# A nanobody on the helix and strand surface of an ArsR family regulator

The surface covered by this nanobody belonged to an ArsR family transcriptional regulator from Natronomonas. Helices supplied most of it, with strands and a loop along one side, and its aromatic and aliphatic side chains lay among charged ones.

Target sequence: MPDETELTEGDAGEPRWDEGALDAVSSPDALFRALANRTRRRVLGYLLEREDATFEELIDILTGWVASEGVVVGPDERRQLEIRLYHHHLPLLADSGLVAYDREEMEIRLETVPDAVADLIRFSTRIEQPPESE

Starting nanobody sequence: QVQLVESGGGLVQPGGSLRLSCVDSRSTGRSAIHNWYRQAPGKERELVAALLLLGSTTYADSVKGRFTISRDNAKNTVYLQMRDLKPEDTAVYYCNLEPFLSREDSPWGQGTQVTVSS

All structures and effects on binding were computed rather than measured.

In the starting model, the binder's CDR2 laid Leu52, Leu53 and Leu54 against the helices around target Phe55 and Glu82. CDR3 placed Phe100 and Leu101 beside target Tyr86, while Ser31 and Ile33 of CDR1 met target Met106 and Tyr86, respectively. Each mutant was made from, and compared with, the best design so far, called the reference.

## The hydrophobic surface around target Phe55 and Tyr86

With R30H + L54K + F100Y + L101G, binding was predicted to be far poorer. The mutant could not be placed reliably on the target, so any explanation rested on the old contacts. Glycine removed the side chain that had met target Leu90, Pro91 and Tyr101, while lysine and tyrosine brought polar groups to largely nonpolar sites. Binder Arg30 had only grazed target Met106.

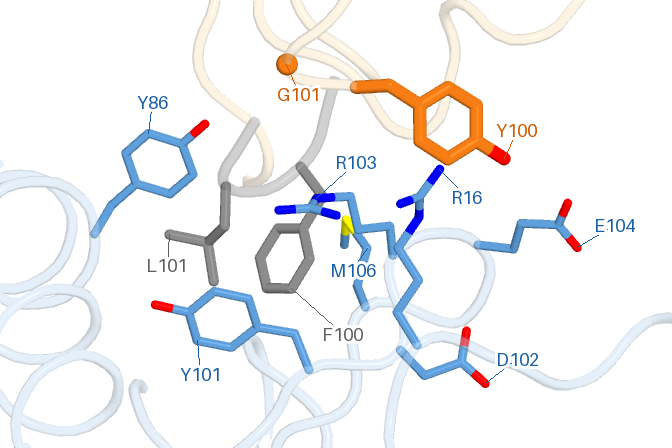
F100Y and L101G laid onto the reference pose, with old side chains gray, new ones orange, and target residues including Tyr86, Tyr101 and Met106 blue. Each close-up shows one of several predicted models, with close polar atoms joined by dashes; the description keeps to bonds found in a majority of the models.

L53D + L101E was computed to be a strongly affinity-reducing change. Binder Leu53 had rested against target Phe55, Tyr86 and Met106, and Leu101 had also covered nonpolar surface. No dependable pose emerged, plausibly because carboxylates are costly to withdraw from water at such sites.

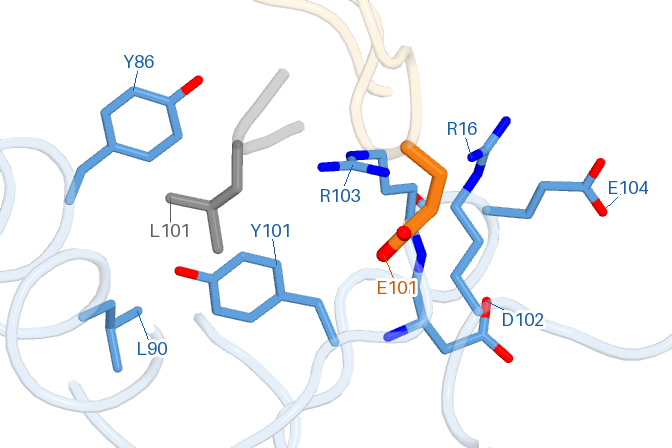
L101E laid onto the reference pose near target Tyr86, Leu90 and Tyr101.

In the model, S31Y + L54F seemed to bind far less strongly than the reference. Binder Ser31 had touched target Met106, and Leu54 had fitted among target Phe55, Glu56, Ile59 and Glu82. Either aromatic ring may have been too bulky, although the pose was too uncertain to show a clash.

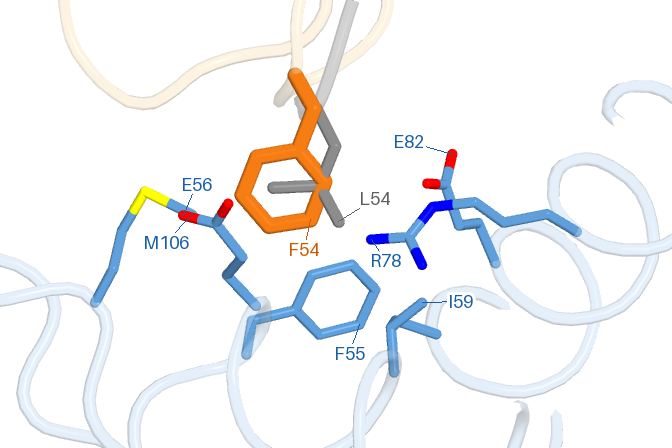
L54F beside target Phe55, Glu56, Ile59 and Glu82.

When G29V + S31T + A32S + E98G was made, predicted binding was much poorer. Binder Glu98 had lain against target Tyr86 and hydrogen-bonded to it, which glycine had no side chain to do. Of the edited CDR1 residues, only Ser31 had made steady contact. The loss at position 98 was a plausible cause, but no clear pose supported it.

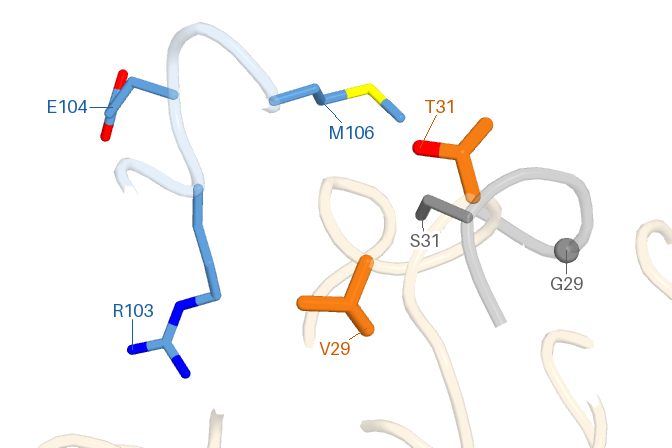
S31T and G29V with target Arg103, Glu104 and Met106.

For the modelled complex, L54F + L101I was a sharply affinity-reducing change. Both edits preserved hydrophobicity, yet the binder's placement became doubtful. Shape probably mattered where the leucines had met target Phe55 and Leu90, since phenylalanine is larger and isoleucine branches closer to the backbone.

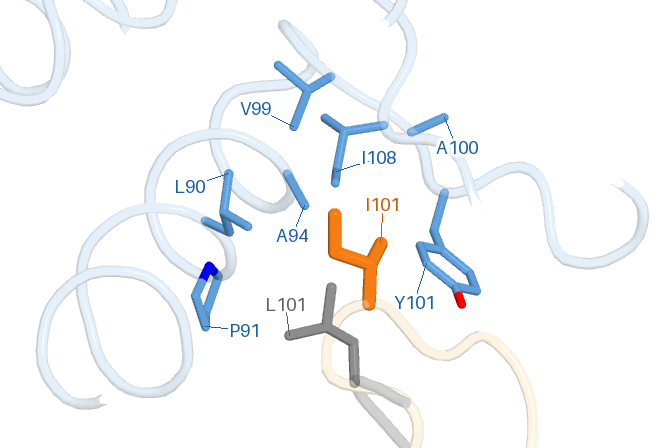
L101I among target Leu90, Pro91, Ala94 and Tyr101.

P99G + L101R appeared, by prediction, to bind much more weakly than the reference. Both original residues had made backbone hydrogen bonds with target Tyr86. With no settled pose to inspect, the inference was that glycine loosened CDR3, or that arginine suited target Leu90 and Pro91 poorly.

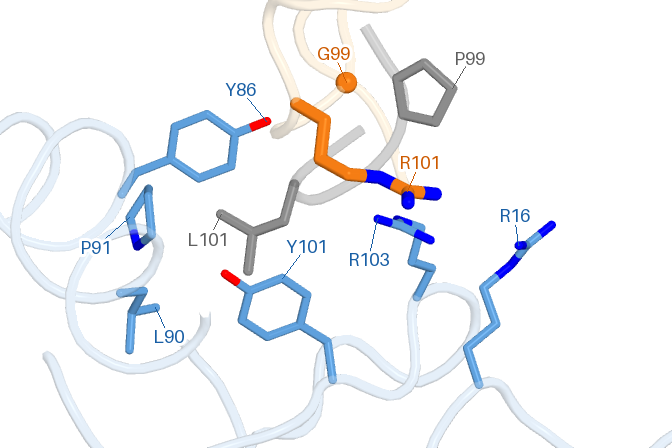
L101R and P99G laid onto the reference pose near target Tyr86, Leu90 and Pro91.

## The central contacts and their polar neighbours

With L54M + T57W, binding was expected to be poorer. Flexible methionine replaced the branched leucine against target Phe55 and Ile59, and a large indole replaced a threonine that had just brushed target Arg79. Either could have disturbed the fit of CDR2, but the new contacts remained unresolved.

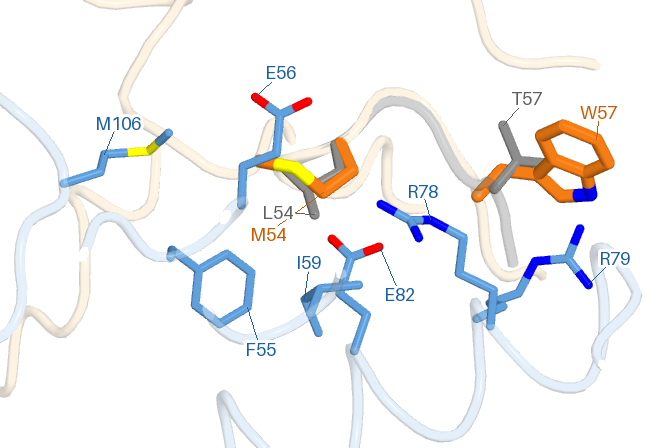
L54M and T57W with target Phe55, Ile59, Arg79 and Glu82.

S56D + F100N was a change that greatly reduced computed affinity. Binder Phe100 had been surrounded by target Phe55, Tyr86, Tyr101, Arg103, Met106 and Ile108, a space that small, polar asparagine was unlikely to fill. Aspartate might have attracted target Arg79, which Ser56 had touched, but the mutant found no convincing placement.

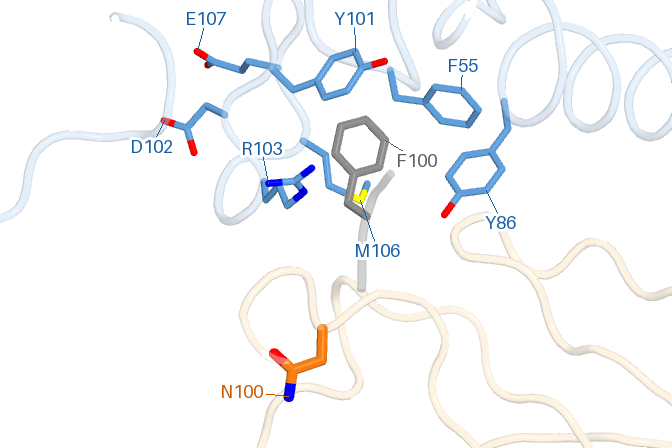
F100N laid onto the reference pose among target Phe55, Tyr86, Tyr101 and Met106.

The prediction suggested that F100S + S102Y bound far less strongly than the reference. The binder again lost its ring at position 100 and had no trustworthy pose. A new ring at position 102, where serine had only skimmed target Tyr86 and Arg103, was apparently no substitute.

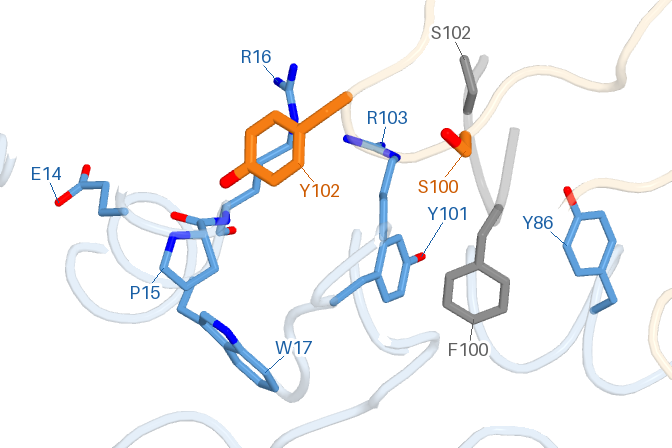
F100S and S102Y laid onto the reference pose near target Arg16, Tyr86, Tyr101 and Arg103.

Once L53G + R103E was introduced, modelled binding was far poorer. Glycine removed the side chain that had covered target Phe55, Tyr86 and Met106. Binder Arg103 had formed a salt bridge with target Asp95, which glutamate would tend to repel. Both effects were plausible, though the bound arrangement was uncertain.

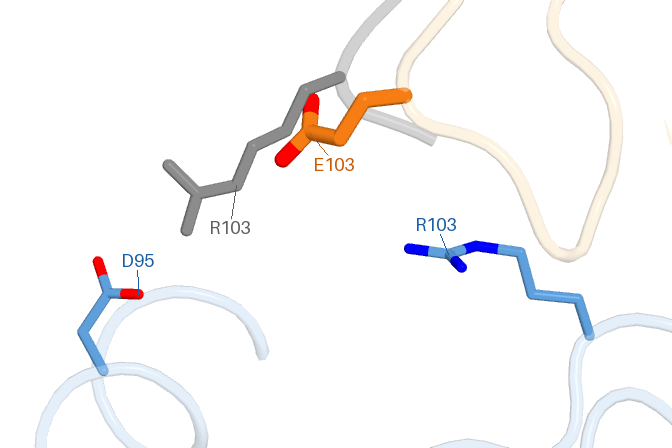
Binder R103E laid onto the reference pose with target Asp95 and the target's own Arg103.

L54I + L101N was predicted to be a heavily affinity-reducing change. Isoleucine altered the shape offered to target Phe55 and Ile59, and asparagine put an amide where leucine had covered target Leu90 and Pro91. Poorer nonpolar packing was a reasonable inference, without a reliable pose to check it against.

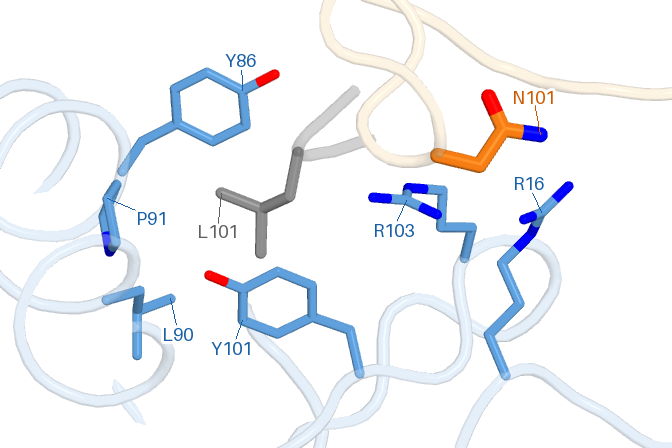
L101N laid onto the reference pose beside target Leu90, Pro91 and Tyr101.

P99I + D105P seemed in the calculation to bind less strongly than the reference. Binder Pro99 had made a backbone hydrogen bond with target Tyr86, whereas Asp105 had no lasting contact. Removing one proline and adding another may have reshaped CDR3, whose new contacts could not be established.

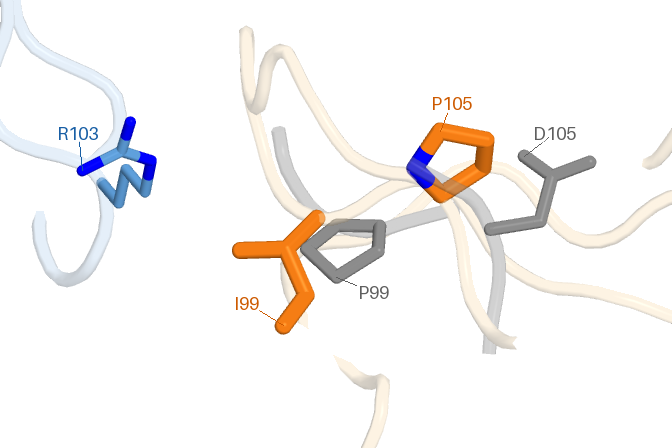
P99I and D105P with target Arg103.

## Target Tyr86, His87 and the adjoining helical turn

With L53V + E98Q, binding was predicted to be better, and this mutant became the reference. Binder Val53 kept the leucine's contacts with target Phe55, Tyr86 and Met106 but lost its backbone hydrogen bond to Glu82. Neutral Gln98 lay against target His87 and made a backbone hydrogen bond with Tyr86.

Other binder residues adjusted. Ile33 and Phe100 gained backbone bonds to target Tyr86, and Ile33 reached His87. Pro99 and Leu101 lost their bonds to Tyr86, and Leu101 no longer leaned on it. The paired edits seemed to reseat the loops around this tyrosine, with neither separately creditable.

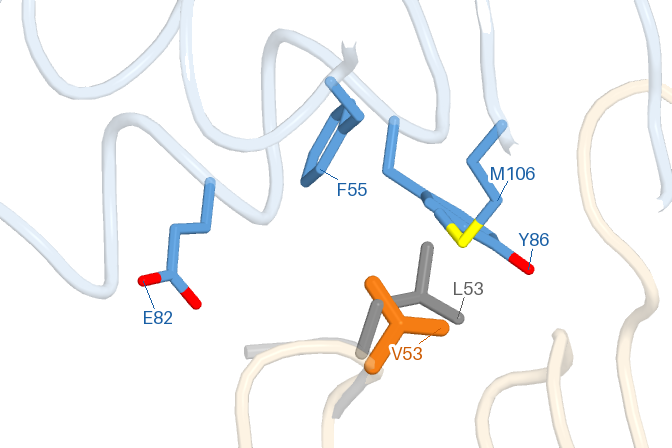
L53V among target Phe55, Glu82, Tyr86 and Met106.

For the modelled complex, S31T + L101M was an affinity-enhancing change, and both edits were carried forward. Binder Thr31 gave up the serine's hydrogen bond to the backbone of target Glu104, but rested against Glu104 and Met106 and gained a backbone bond with Tyr86. Met101 retained the leucine's contacts with target Leu90, Pro91 and Tyr101 and its backbone bond to target Arg103. Its unbranched chain may have fitted more comfortably, although the contacts showed no such advantage.

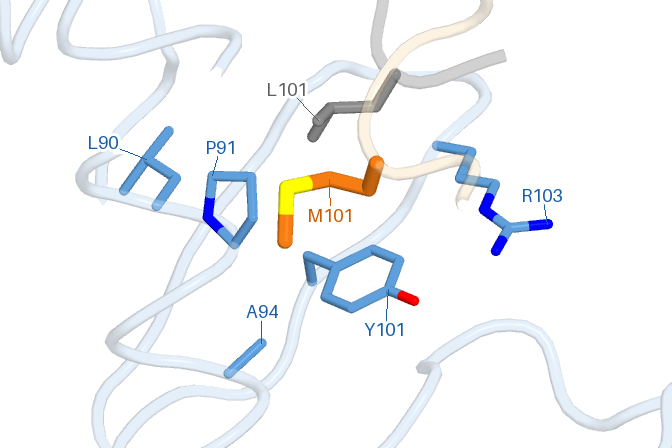
L101M beside target Leu90, Pro91, Tyr101 and Arg103.

V53D + T57A + F100I + R103I appeared in the model to bind far more weakly than the reference. The edits charged a nonpolar contact at position 53, removed the ring lying against target Tyr86, Leu90 and Ile108, and took away the salt-bridge partner of target Asp95. Binder Thr57 had been only marginally involved. No credible pose remained, and several losses may have added together.

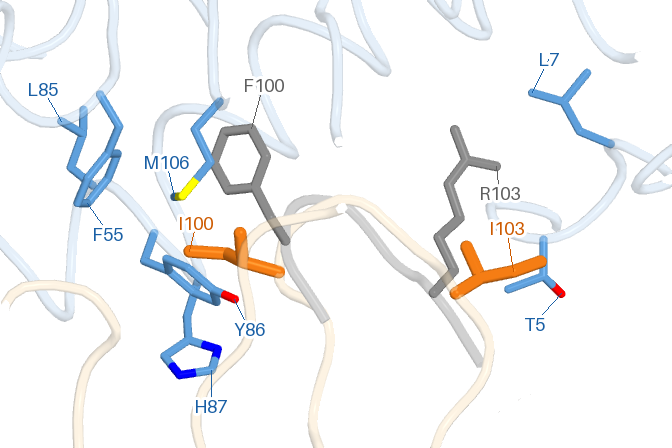
Binder F100I and R103I laid onto the reference pose with target Phe55, Tyr86, His87 and Met106.

## The rim at target Arg79 and the core beside it

When G29V + A32S + H34N + T58D was made, computed binding was better, and the mutant became the reference. Binder Thr58 had scarcely reached target Arg79, whereas Asp58 formed a salt bridge with it. Positions 29 and 34 still made no steady contact, and position 32 still only grazed target Tyr86, but binder Arg30 gained a hydrogen bond to the backbone of target Glu104. The charge pair, an adjustment of CDR1, or both could have explained the gain.

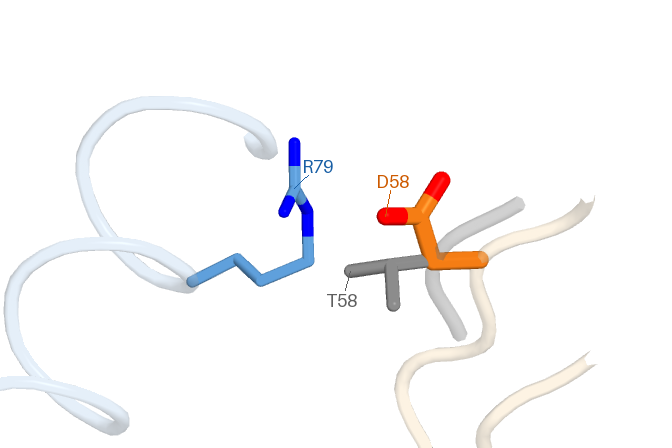
T58D beside target Arg79.

V53L + M101L was predicted to be a strongly affinity-reducing change, and the reference was retained. The restored leucines still occupied their nonpolar sites. Backbone hydrogen bonds returned from binder Leu53 and Leu54 to target Glu82, and from Pro99 and Leu101 to target Tyr86. However, binder Ile33 and Gln98 lost their bonds to Tyr86, Ile33 left target His87, and position 101 left target Pro91 and switched its backbone bond from target Arg103 to Tyr101. Valine and methionine, taken together, apparently supported a more favourable seating of the loops.

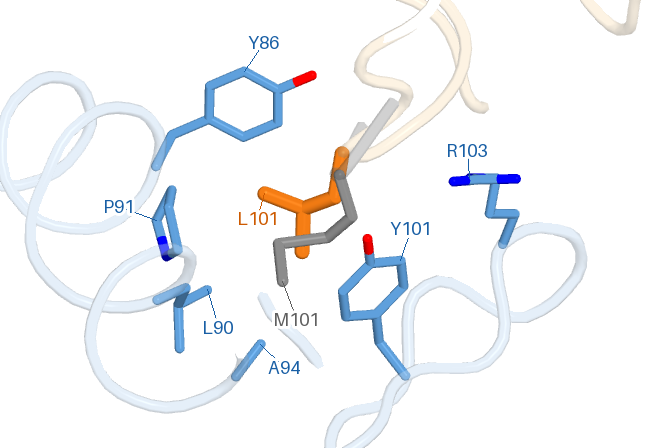
M101L among target Tyr86, Leu90, Pro91 and Tyr101.

## The interface as a whole

The best design carried G29V + S31T + A32S + H34N + L53V + T58D + E98Q + L101M. It was predicted to bind far better than the starting nanobody, and its interface was modelled with confidence.

Final nanobody sequence: QVQLVESGGGLVQPGGSLRLSCVDSRSTVRTSINNWYRQAPGKERELVAALLVLGSTDYADSVKGRFTISRDNAKNTVYLQMRDLKPEDTAVYYCNLQPFMSREDSPWGQGTQVTVSS

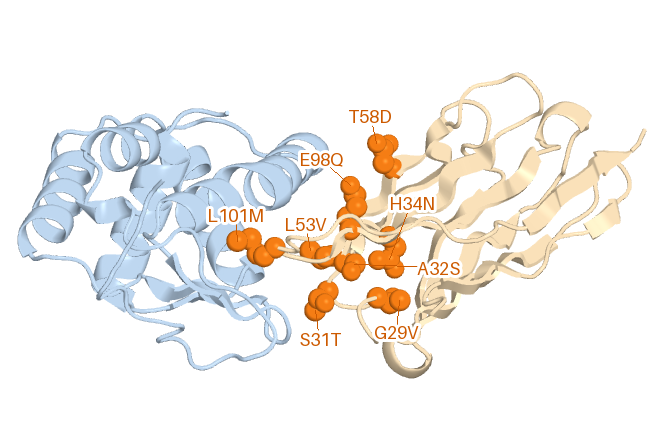
The whole final complex, with the target pale blue, the binder pale orange, and side chains that differ from the start as orange spheres.

The predictions favoured a closely fitted hydrophobic centre. Binder Phe100 supplied an aromatic ring among target Phe55, Tyr86, Leu90, Met106 and Ile108, while aliphatic Leu52 and Leu54 covered the helices. Compact Val53 and flexible Met101 were preferred as a pair over leucines. Around this centre, the favoured binder made backbone hydrogen bonds with target Tyr86 through Thr31, Ile33, Gln98 and Phe100. At the rim, it offered acidic Asp58 to target Arg79, and Arg30 to the backbone of target Glu104.

The predictions disfavoured mutants that put charged, polar or very small residues at binder positions 53, 54, 100 or 101, as well as those that replaced Leu54, Pro99 or the binder's Arg103. Because edits always came in groups, these warnings applied most firmly to the combinations tried. The favoured pattern was nonpolar side chains of suitable shape in the centre, with complementary charge kept at the edge.